# Side-chain swaps in a nanobody against a DUF167 protein

The target is a DUF167 domain-containing protein from a Candidatus Saccharibacteria bacterium. The binder, a 113-residue nanobody, covers the end of a helix, the loop that follows it, and neighbouring strands near both ends of the target chain. All structures here are predictions, and every binding outcome is inferred from them without measurement.

Target sequence: MNVTKVTLTVKPNSKTDLVQKVGDELVVRVKARAVDGKANETVIKLVADYLGLPKTHLQIKRGATGKHKVIEIDT

Starting nanobody: DVQLVESGGGLVQPGGSLRLSCAASESISSFNALAWYRQGPGEQRELVAVINRYMFGIYADSVKGRFTISRDNAKNMVYLLMSNLRPEDTAVYYCNRLKSRPWGQGTQVTVSS

The predicted pose of the binder on its target:
């Protein structure tokens, strides 16, 4: 079994949906005003598109209701 | 169809280093995820590292901190720098776009004392 994780910080209430690299982590800007379960689908989609991976291989492992999230990538 | 040719494998001692190369037959600048995989004896092929078009690298837990994936879009090359190699890293290494198109021949890495 071979699994990797990506750490990210979500910044809500942004003018655009955007993913940016900061060191070994990601900053994900979303237009949505709240960082909650409803926004998580958008975060997964944006991160998957950024990485070039199928979104079905990504799952939020930690921080489902917070700004600091860990996404697990199933290989 | 893009062709990806792996090279740079060899026999190396534990703790050693090796850089694998992957040459693309056409421009890779528009490709997003490019990846290295490996297949050890009697094992299924597994993802080792991915690099996206923005140069963000993702690594399997087993190689994180020891391997570095990179790409040079101008040269149409993808690289895997392997450091602190272990016998468990012994495998045929493959470069590919994520699970698309036929696999290349690969390049053998053997880590043995």
């Amino acid at each position: 079994m071979n699994v990797t994780k990506v750490t990210l910080t979500v910044k809500p209430n942004s003018k655009t949906d955007l993913v940016q690299k900061v060191g070994d982590e990601l900053v994900v800007r979303v237009k949505a005003r709240a960082v909650d379960g409803k926004a998580n689908e958008t975060v997964i989609k944006l991160v998957a598109d950024y990485l070039g991976l199928p979104k079905t291989h990504l799952q939020i492992k930690r921080g489902a209701t917070g700004k600091h999230k860990v996404i697990e990538i199933d290989t | 169809d893009v062709q990806l040719v792996e090279s740079g494998g060899g026999l190396v001692q534990p703790g050693g280093s090796l850089r694998l190369s992957c040459a693309a037959s056409e421009s890779i600048s528009s490709f997003n995820a490019l990846a290295w995989y490996r297949q050890g004896p009697g094992e299924q092929r597994e993802l080792v590292a991915v690099i996206n078009r923005y140069m963000f690298g993702i690594y399997a837990d087993s190689v994180k901190g020891r391997f570095t994936i990179s790409r040079d879009n101008a040269k149409n090359m993808v690289y895997l720098l392997m450091s602190n190699l272990r016998p468990e890293d012994t495998a045929v290494y493959y470069c590919n776009r994520l699970k698309s198109r036929p696999w290349g021949q690969g390049t053998q890495v053997t880590v043995s004392s």

Numbering is sequential along each chain, without an antibody numbering scheme. In the starting model, CDR2 supplies much of the interface: the binder's Phe56 lies among target Val6, Lys21, Asp24, Glu25, Leu26, Tyr50 and Leu51, with the binder's Ile58 on the nonpolar surface nearby. CDR1 meets the helix end, and framework residues reach the target's N-terminus. Every swap is in the binder, and each mutant is built from and compared with the best design so far.

## Asn52Phe and Ile58Phe

Modelled with the target, the Asn52Phe and Ile58Phe mutant appears to bind far more weakly. In CDR2, Asn52 loses its hydrogen bond to the backbone of target Tyr50, and the new ring rests on Leu51, Leu53 and Ile73. Phe58 keeps target Thr4 and Val6 but leaves Leu51 and Ile73. The binder shifts, suggesting that the two rings do not fit the original arrangement.

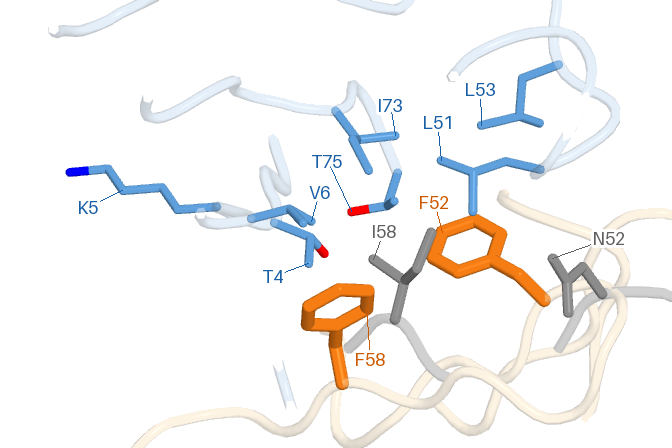
Asn52Phe and Ile58Phe near target Thr4, Val6, Leu51, Leu53 and Ile73, with old side chains gray, new ones orange and target residues blue. Throughout, dashed lines are the polar contacts of just the one model drawn; the description keeps to bonds found in a majority of the models.

## Asn32Glu and Ala33Asn

Adding Asn32Glu and Ala33Asn to CDR1 should tighten binding. Glu32 gives up hydrogen bonds to the backbone of target Asp49 and Tyr50. Asn33, however, bonds to the backbone of target Leu51 and Gly52, where alanine only leaned on Gly52. An amide plausibly suits the exposed backbone at a helix end, although neither swap is tested alone. Both are carried forward.

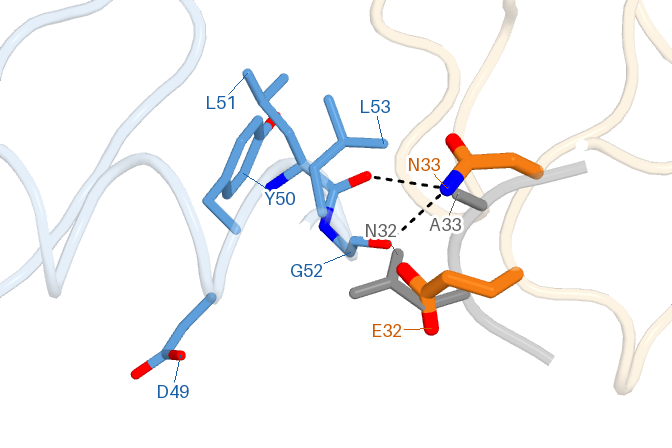
Asn32Glu and Ala33Asn beside target Asp49, Tyr50, Leu51 and Gly52.

## Asn52Arg and Phe56Pro

Against Asn52Arg with Phe56Pro, the best design so far has a large predicted advantage. The mutant cannot be placed reliably on the target, so its contacts are unknown. It replaces both the amide that bonds to target Tyr50 and the extensively packed ring at 56, and proline may also distort CDR2.

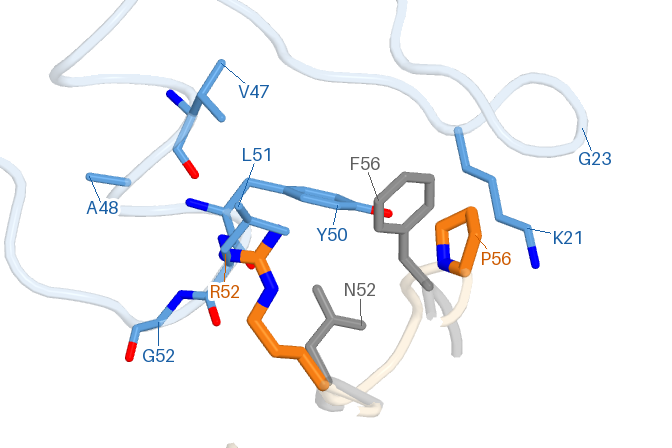
Asn52Arg and Phe56Pro, laid onto the earlier design's pose, near target Lys21, Tyr50 and Leu51.

## Tyr54Arg

The computed verdict on Tyr54Arg in CDR2 is that it destabilizes binding. Arginine still lies against target Tyr50 and adds hydrogen bonds to the backbone of Asp49 and Tyr50. Yet the binder's Met55 loses its backbone hydrogen bond to target Lys21, and Phe56 leaves Glu25. The new bonds apparently fail to offset the disturbance along the loop.

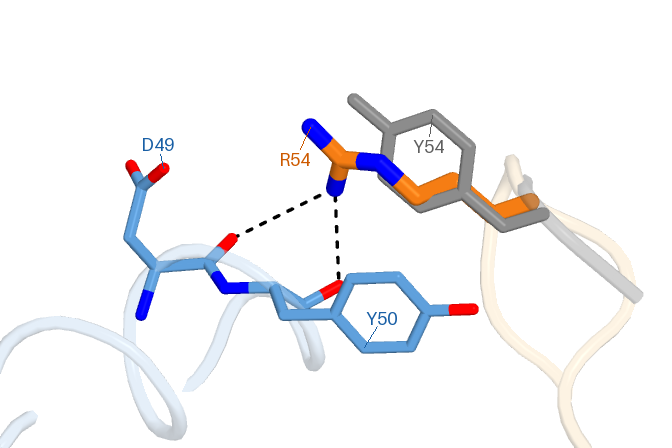
Tyr54Arg beside target Asp49 and Tyr50.

## Lys99Arg

With Lys99Arg in CDR3, predicted binding is essentially unaffected. Lysine only grazes target His57, whereas arginine hydrogen-bonds to that residue and to the backbone of Thr75. Such peripheral bonds may do little more than replace bonds to water. The swap is not adopted here.

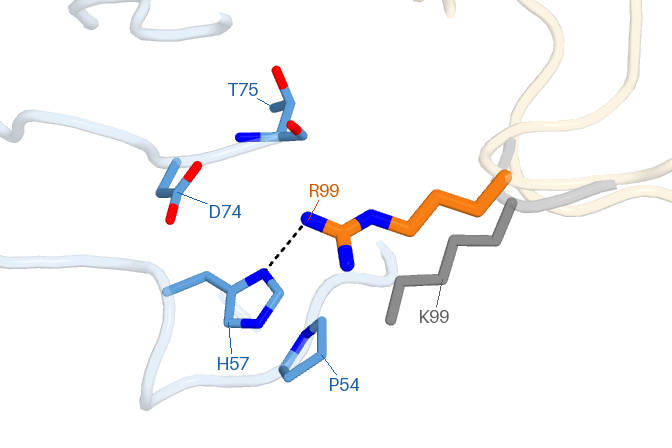
Lys99Arg near target His57, Asp74 and Thr75.

## Ile58Leu

The modelled Ile58Leu mutant appears to be a stronger binder. In the best design so far, isoleucine touches target Val6 and Ile73, while leucine reaches Thr4, Leu51 and Ile73. Moving the branch one carbon outward probably fits this nonpolar patch between strands and helix better, with no change in size. Leu58 is carried forward.

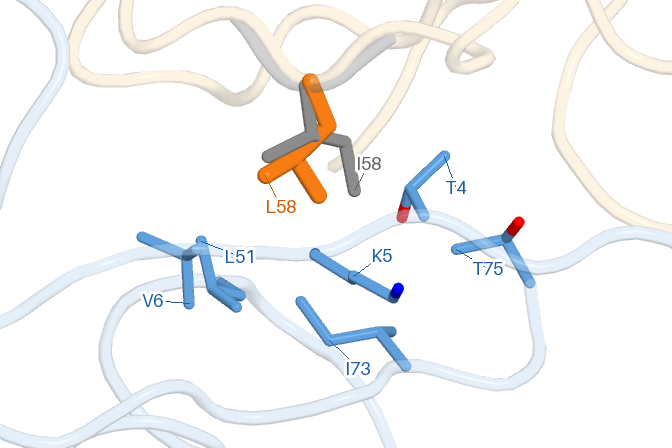
Ile58Leu among target Thr4, Val6, Leu51 and Ile73.

## Tyr54Thr and Phe56Tyr

Introducing Tyr54Thr and Phe56Tyr should weaken binding greatly. No dependable complex emerges. Threonine removes the ring that lay on target Tyr50, while tyrosine brings a hydroxyl into the snug site around position 56. Either change could be responsible.

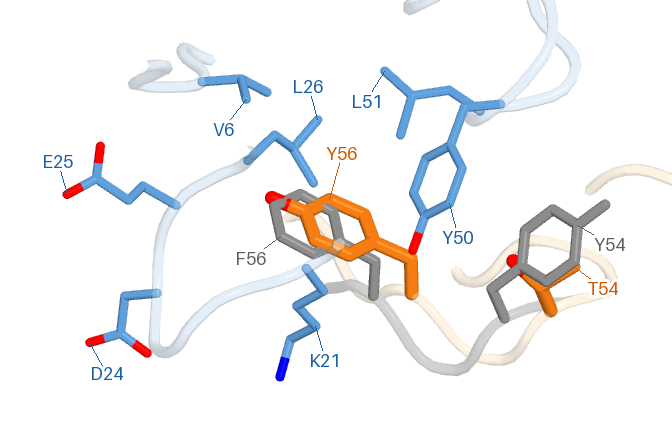
Tyr54Thr and Phe56Tyr with target Val6, Lys21, Leu26, Tyr50 and Leu51.

## Asn52Phe and Lys99Asn

Comparing Asn52Phe and Lys99Asn with the best design so far, the prediction strongly favors the existing design. Phe52 again trades the bond to target Tyr50 for contact with Leu51 and Leu53, and Asn99 merely brushes Thr75. The binder's Asn33 loses its bond to target Gly52, and Leu58 moves from Leu51 and Ile73 to Val6. The ring may be crowding its neighbours.

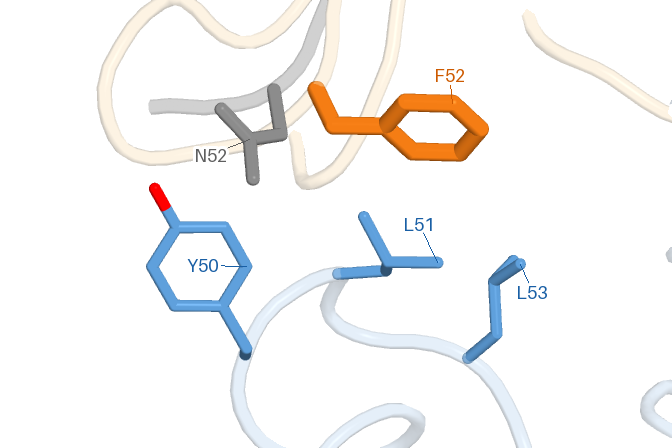
Asn52Phe beside target Tyr50, Leu51 and Leu53.

## Tyr54Val

Tyr54Val is predicted to destabilize the complex. Valine still touches target Tyr50, but the backbone bond from the binder's Met55 to target Lys21 disappears, as it does with arginine at 54. Since a small nonpolar and a long charged side chain share this effect, the tyrosine ring probably helps hold CDR2 in position.

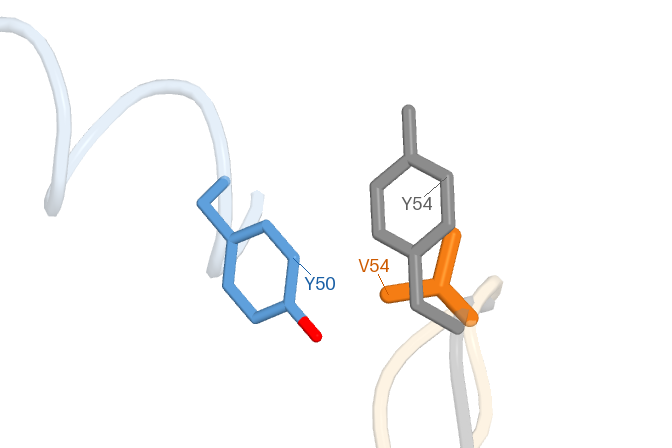
Tyr54Val against target Tyr50.

## Asn52Tyr and Met55Phe

When Asn52Tyr and Met55Phe are combined, computed binding is greatly diminished. Tyr52 rests on target Leu53 and Ile73 without the bond to Tyr50. Position 55 loses its backbone bond to target Lys21 and finds no stable replacement. The binder shifts, also breaking the bonds from its Asn33 to the helix end and from framework Leu47 to target Asn2.

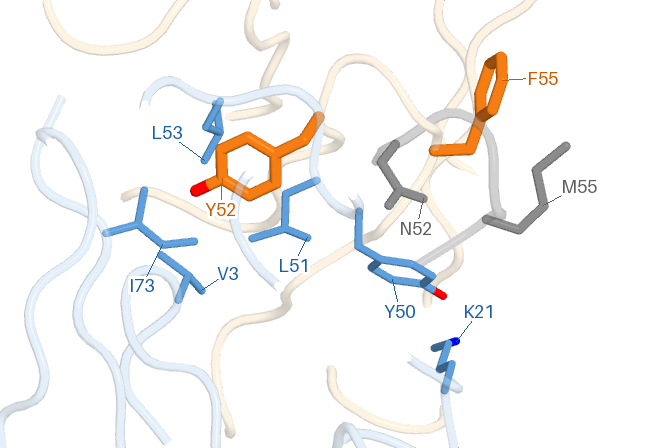
Asn52Tyr and Met55Phe with target Lys21, Tyr50, Leu53 and Ile73.

## Leu58Glu

In the model, the Leu58Glu mutant seems a far weaker binder, and its position on the target is uncertain. Leucine sat against target Thr4, Leu51 and Ile73. A carboxylate there would have to shed water for a largely nonpolar surface, a likely reason why this single swap costs so much.

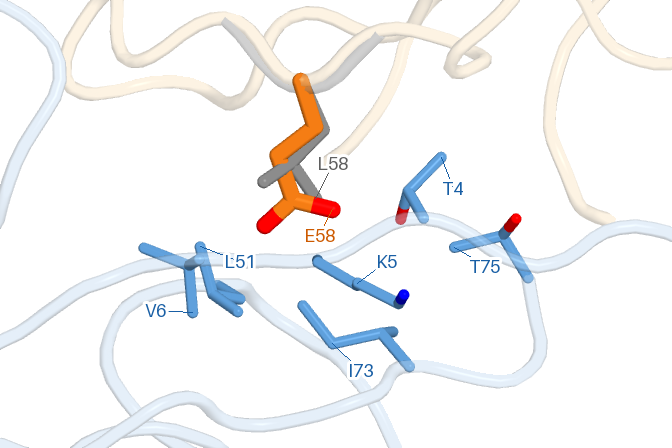
Leu58Glu, laid onto the earlier design's pose, among target Thr4, Val6, Leu51 and Ile73.

## Phe56Asn and Leu98Asp

Adding Phe56Asn and Leu98Asp should make binding much weaker, and again no credible arrangement is found. Leu98 in CDR3 only skimmed target Leu53, whereas Phe56 filled the site lined by Val6, Leu26, Tyr50 and Leu51. Replacing that ring with a small amide is the likelier cause, though the new charge may contribute.

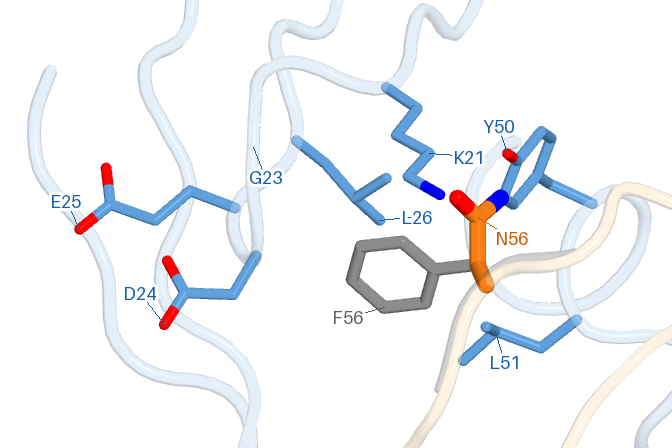
Phe56Asn, laid onto the earlier design's pose, near target Lys21, Leu26, Tyr50 and Leu51.

## Phe56Tyr and Tyr59Phe

Set against Phe56Tyr with Tyr59Phe, the best design so far leads by a wide predicted margin. Tyr56 keeps most of the ring's packing and hydrogen-bonds to the backbone of target Asp24. Position 59, previously in faint contact with target Thr4, gains a backbone bond to it. The binder's Leu58 leaves target Leu51, but the contacts do not explain so large a decline.

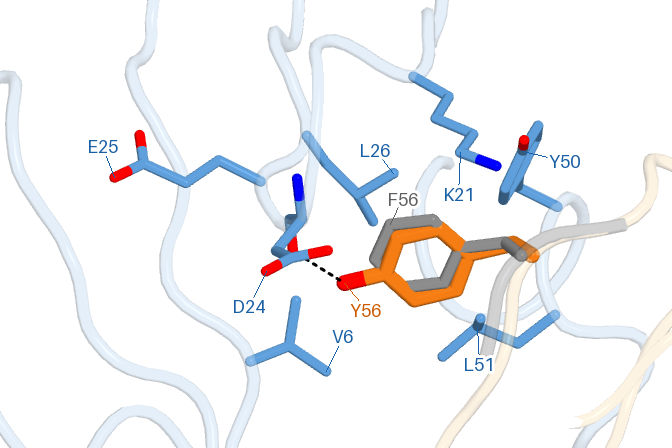
Phe56Tyr among target Val6, Lys21, Asp24, Leu26, Tyr50 and Leu51.

## Asn33Leu and Asn52Phe

Asn33Leu with Asn52Phe is computed to be strongly destabilizing. Both amides bonded to the target backbone, at Leu51 and Gly52 for Asn33 and at Tyr50 for Asn52. Their replacements both settle on target Leu53, and the binder's Leu58 loses Leu51 and Ile73. Added nonpolar contact seems a poor substitute for hydrogen bonds at this helix end.

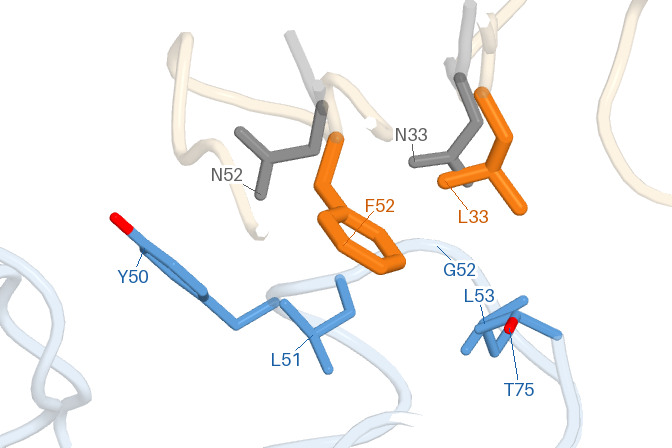
Asn33Leu and Asn52Phe beside target Tyr50, Leu51, Gly52 and Leu53.

## Phe56Tyr and Leu98Arg

With Phe56Tyr and Leu98Arg, predicted binding is sharply reduced. Arg98 lies more fully against target Leu53 than leucine did. Tyr56 again bonds to the backbone of target Asp24 but loses Val6, and the binder's Met55 loses its bond to Lys21. The same decline with three different partner swaps suggests that the hydroxyl at 56 is poorly tolerated.

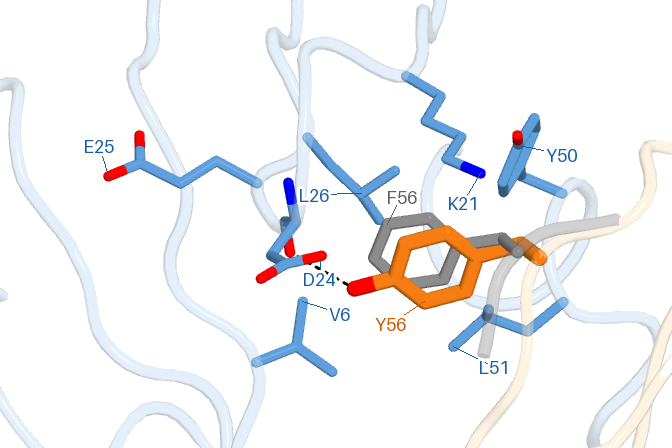
Phe56Tyr with target Val6, Lys21, Asp24, Leu26 and Tyr50.

## Glu32Asn and Lys99Arg

The modelled Glu32Asn and Lys99Arg mutant appears to bind more strongly. Glu32 rested on target Gly52, and the restored asparagine only brushes Leu51 and Gly52. Arg99 now forms a salt bridge and a backbone hydrogen bond with target Asp74, while the binder's Leu98 gains contact with Thr75. The charge pairing may help, but Lys99Arg alone was neutral earlier, so neither swap can take sole credit. Both are carried forward.

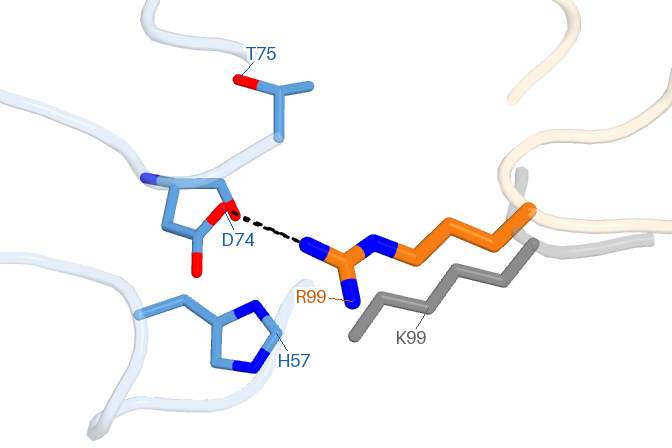
Lys99Arg near target His57, Asp74 and Thr75.

## Asn32Ser and Asn52Gly

Introducing Asn32Ser and Asn52Gly should loosen binding considerably. Position 32 remains marginal, while glycine has no side chain to bond to target Tyr50. The binder shifts, and the bonds from its Asn33 to target Leu51 and from Met55 to Lys21 break. Because small and large replacements at 52 both accompany declines, the missing amide is a better common explanation than bulk.

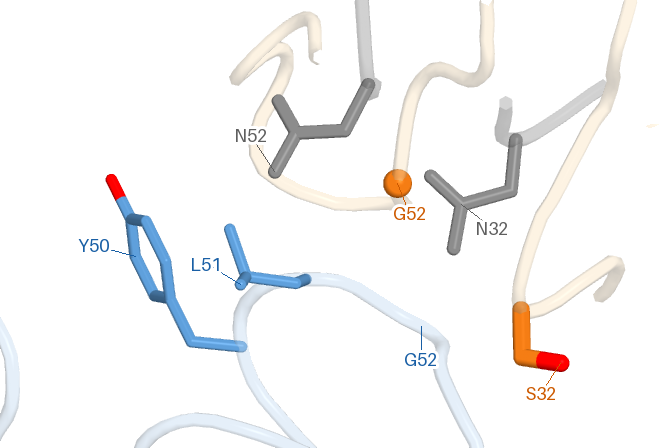
Asn32Ser and Asn52Gly beside target Tyr50, Leu51 and Gly52.

## The final design and what the target favors

The best design overall is the Glu32Asn and Lys99Arg mutant, which differs from the start by Ala33Asn, Ile58Leu and Lys99Arg. Its interface is modelled with confidence, and its predicted binding is far stronger than that of the starting nanobody.

Final nanobody: DVQLVESGGGLVQPGGSLRLSCAASESISSFNNLAWYRQGPGEQRELVAVINRYMFGLYADSVKGRFTISRDNAKNMVYLLMSNLRPEDTAVYYCNRLRSRPWGQGTQVTVSS

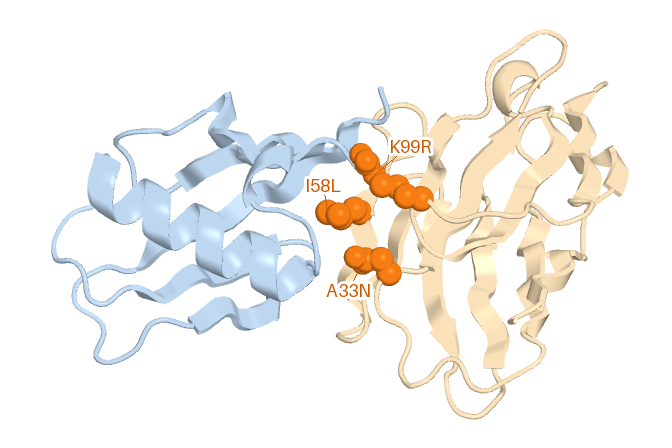
The final complex, with the target pale blue, the binder pale orange and the side chains that differ from the start as orange spheres.

The predictions favor a nonpolar centre flanked by hydrogen bonds to the target backbone. The centre takes phenylalanine at binder position 56, among target Val6, Leu26, Tyr50 and Leu51, and leucine at 58, against Thr4, Leu51 and Ile73. Asparagines at 33 and 52 suit the backbone of target Tyr50 to Gly52, and tyrosine at 54 appears to support the bond from Met55 to target Lys21. At the edges, the binder's Leu47 holds target Asn2 and Thr75, Asp61 pairs with Lys5, and Arg99 pairs with Asp74, although the benefit of that arginine is uncertain.

The models argue against a negative charge at 58 and against valine or arginine at 54. They also disfavor replacing Asn52 or Phe56, even with tyrosine at 56, though that evidence comes entirely from paired swaps. An extra hydrogen bond is no guarantee of better predicted binding, especially when the existing CDR2 contacts are disturbed.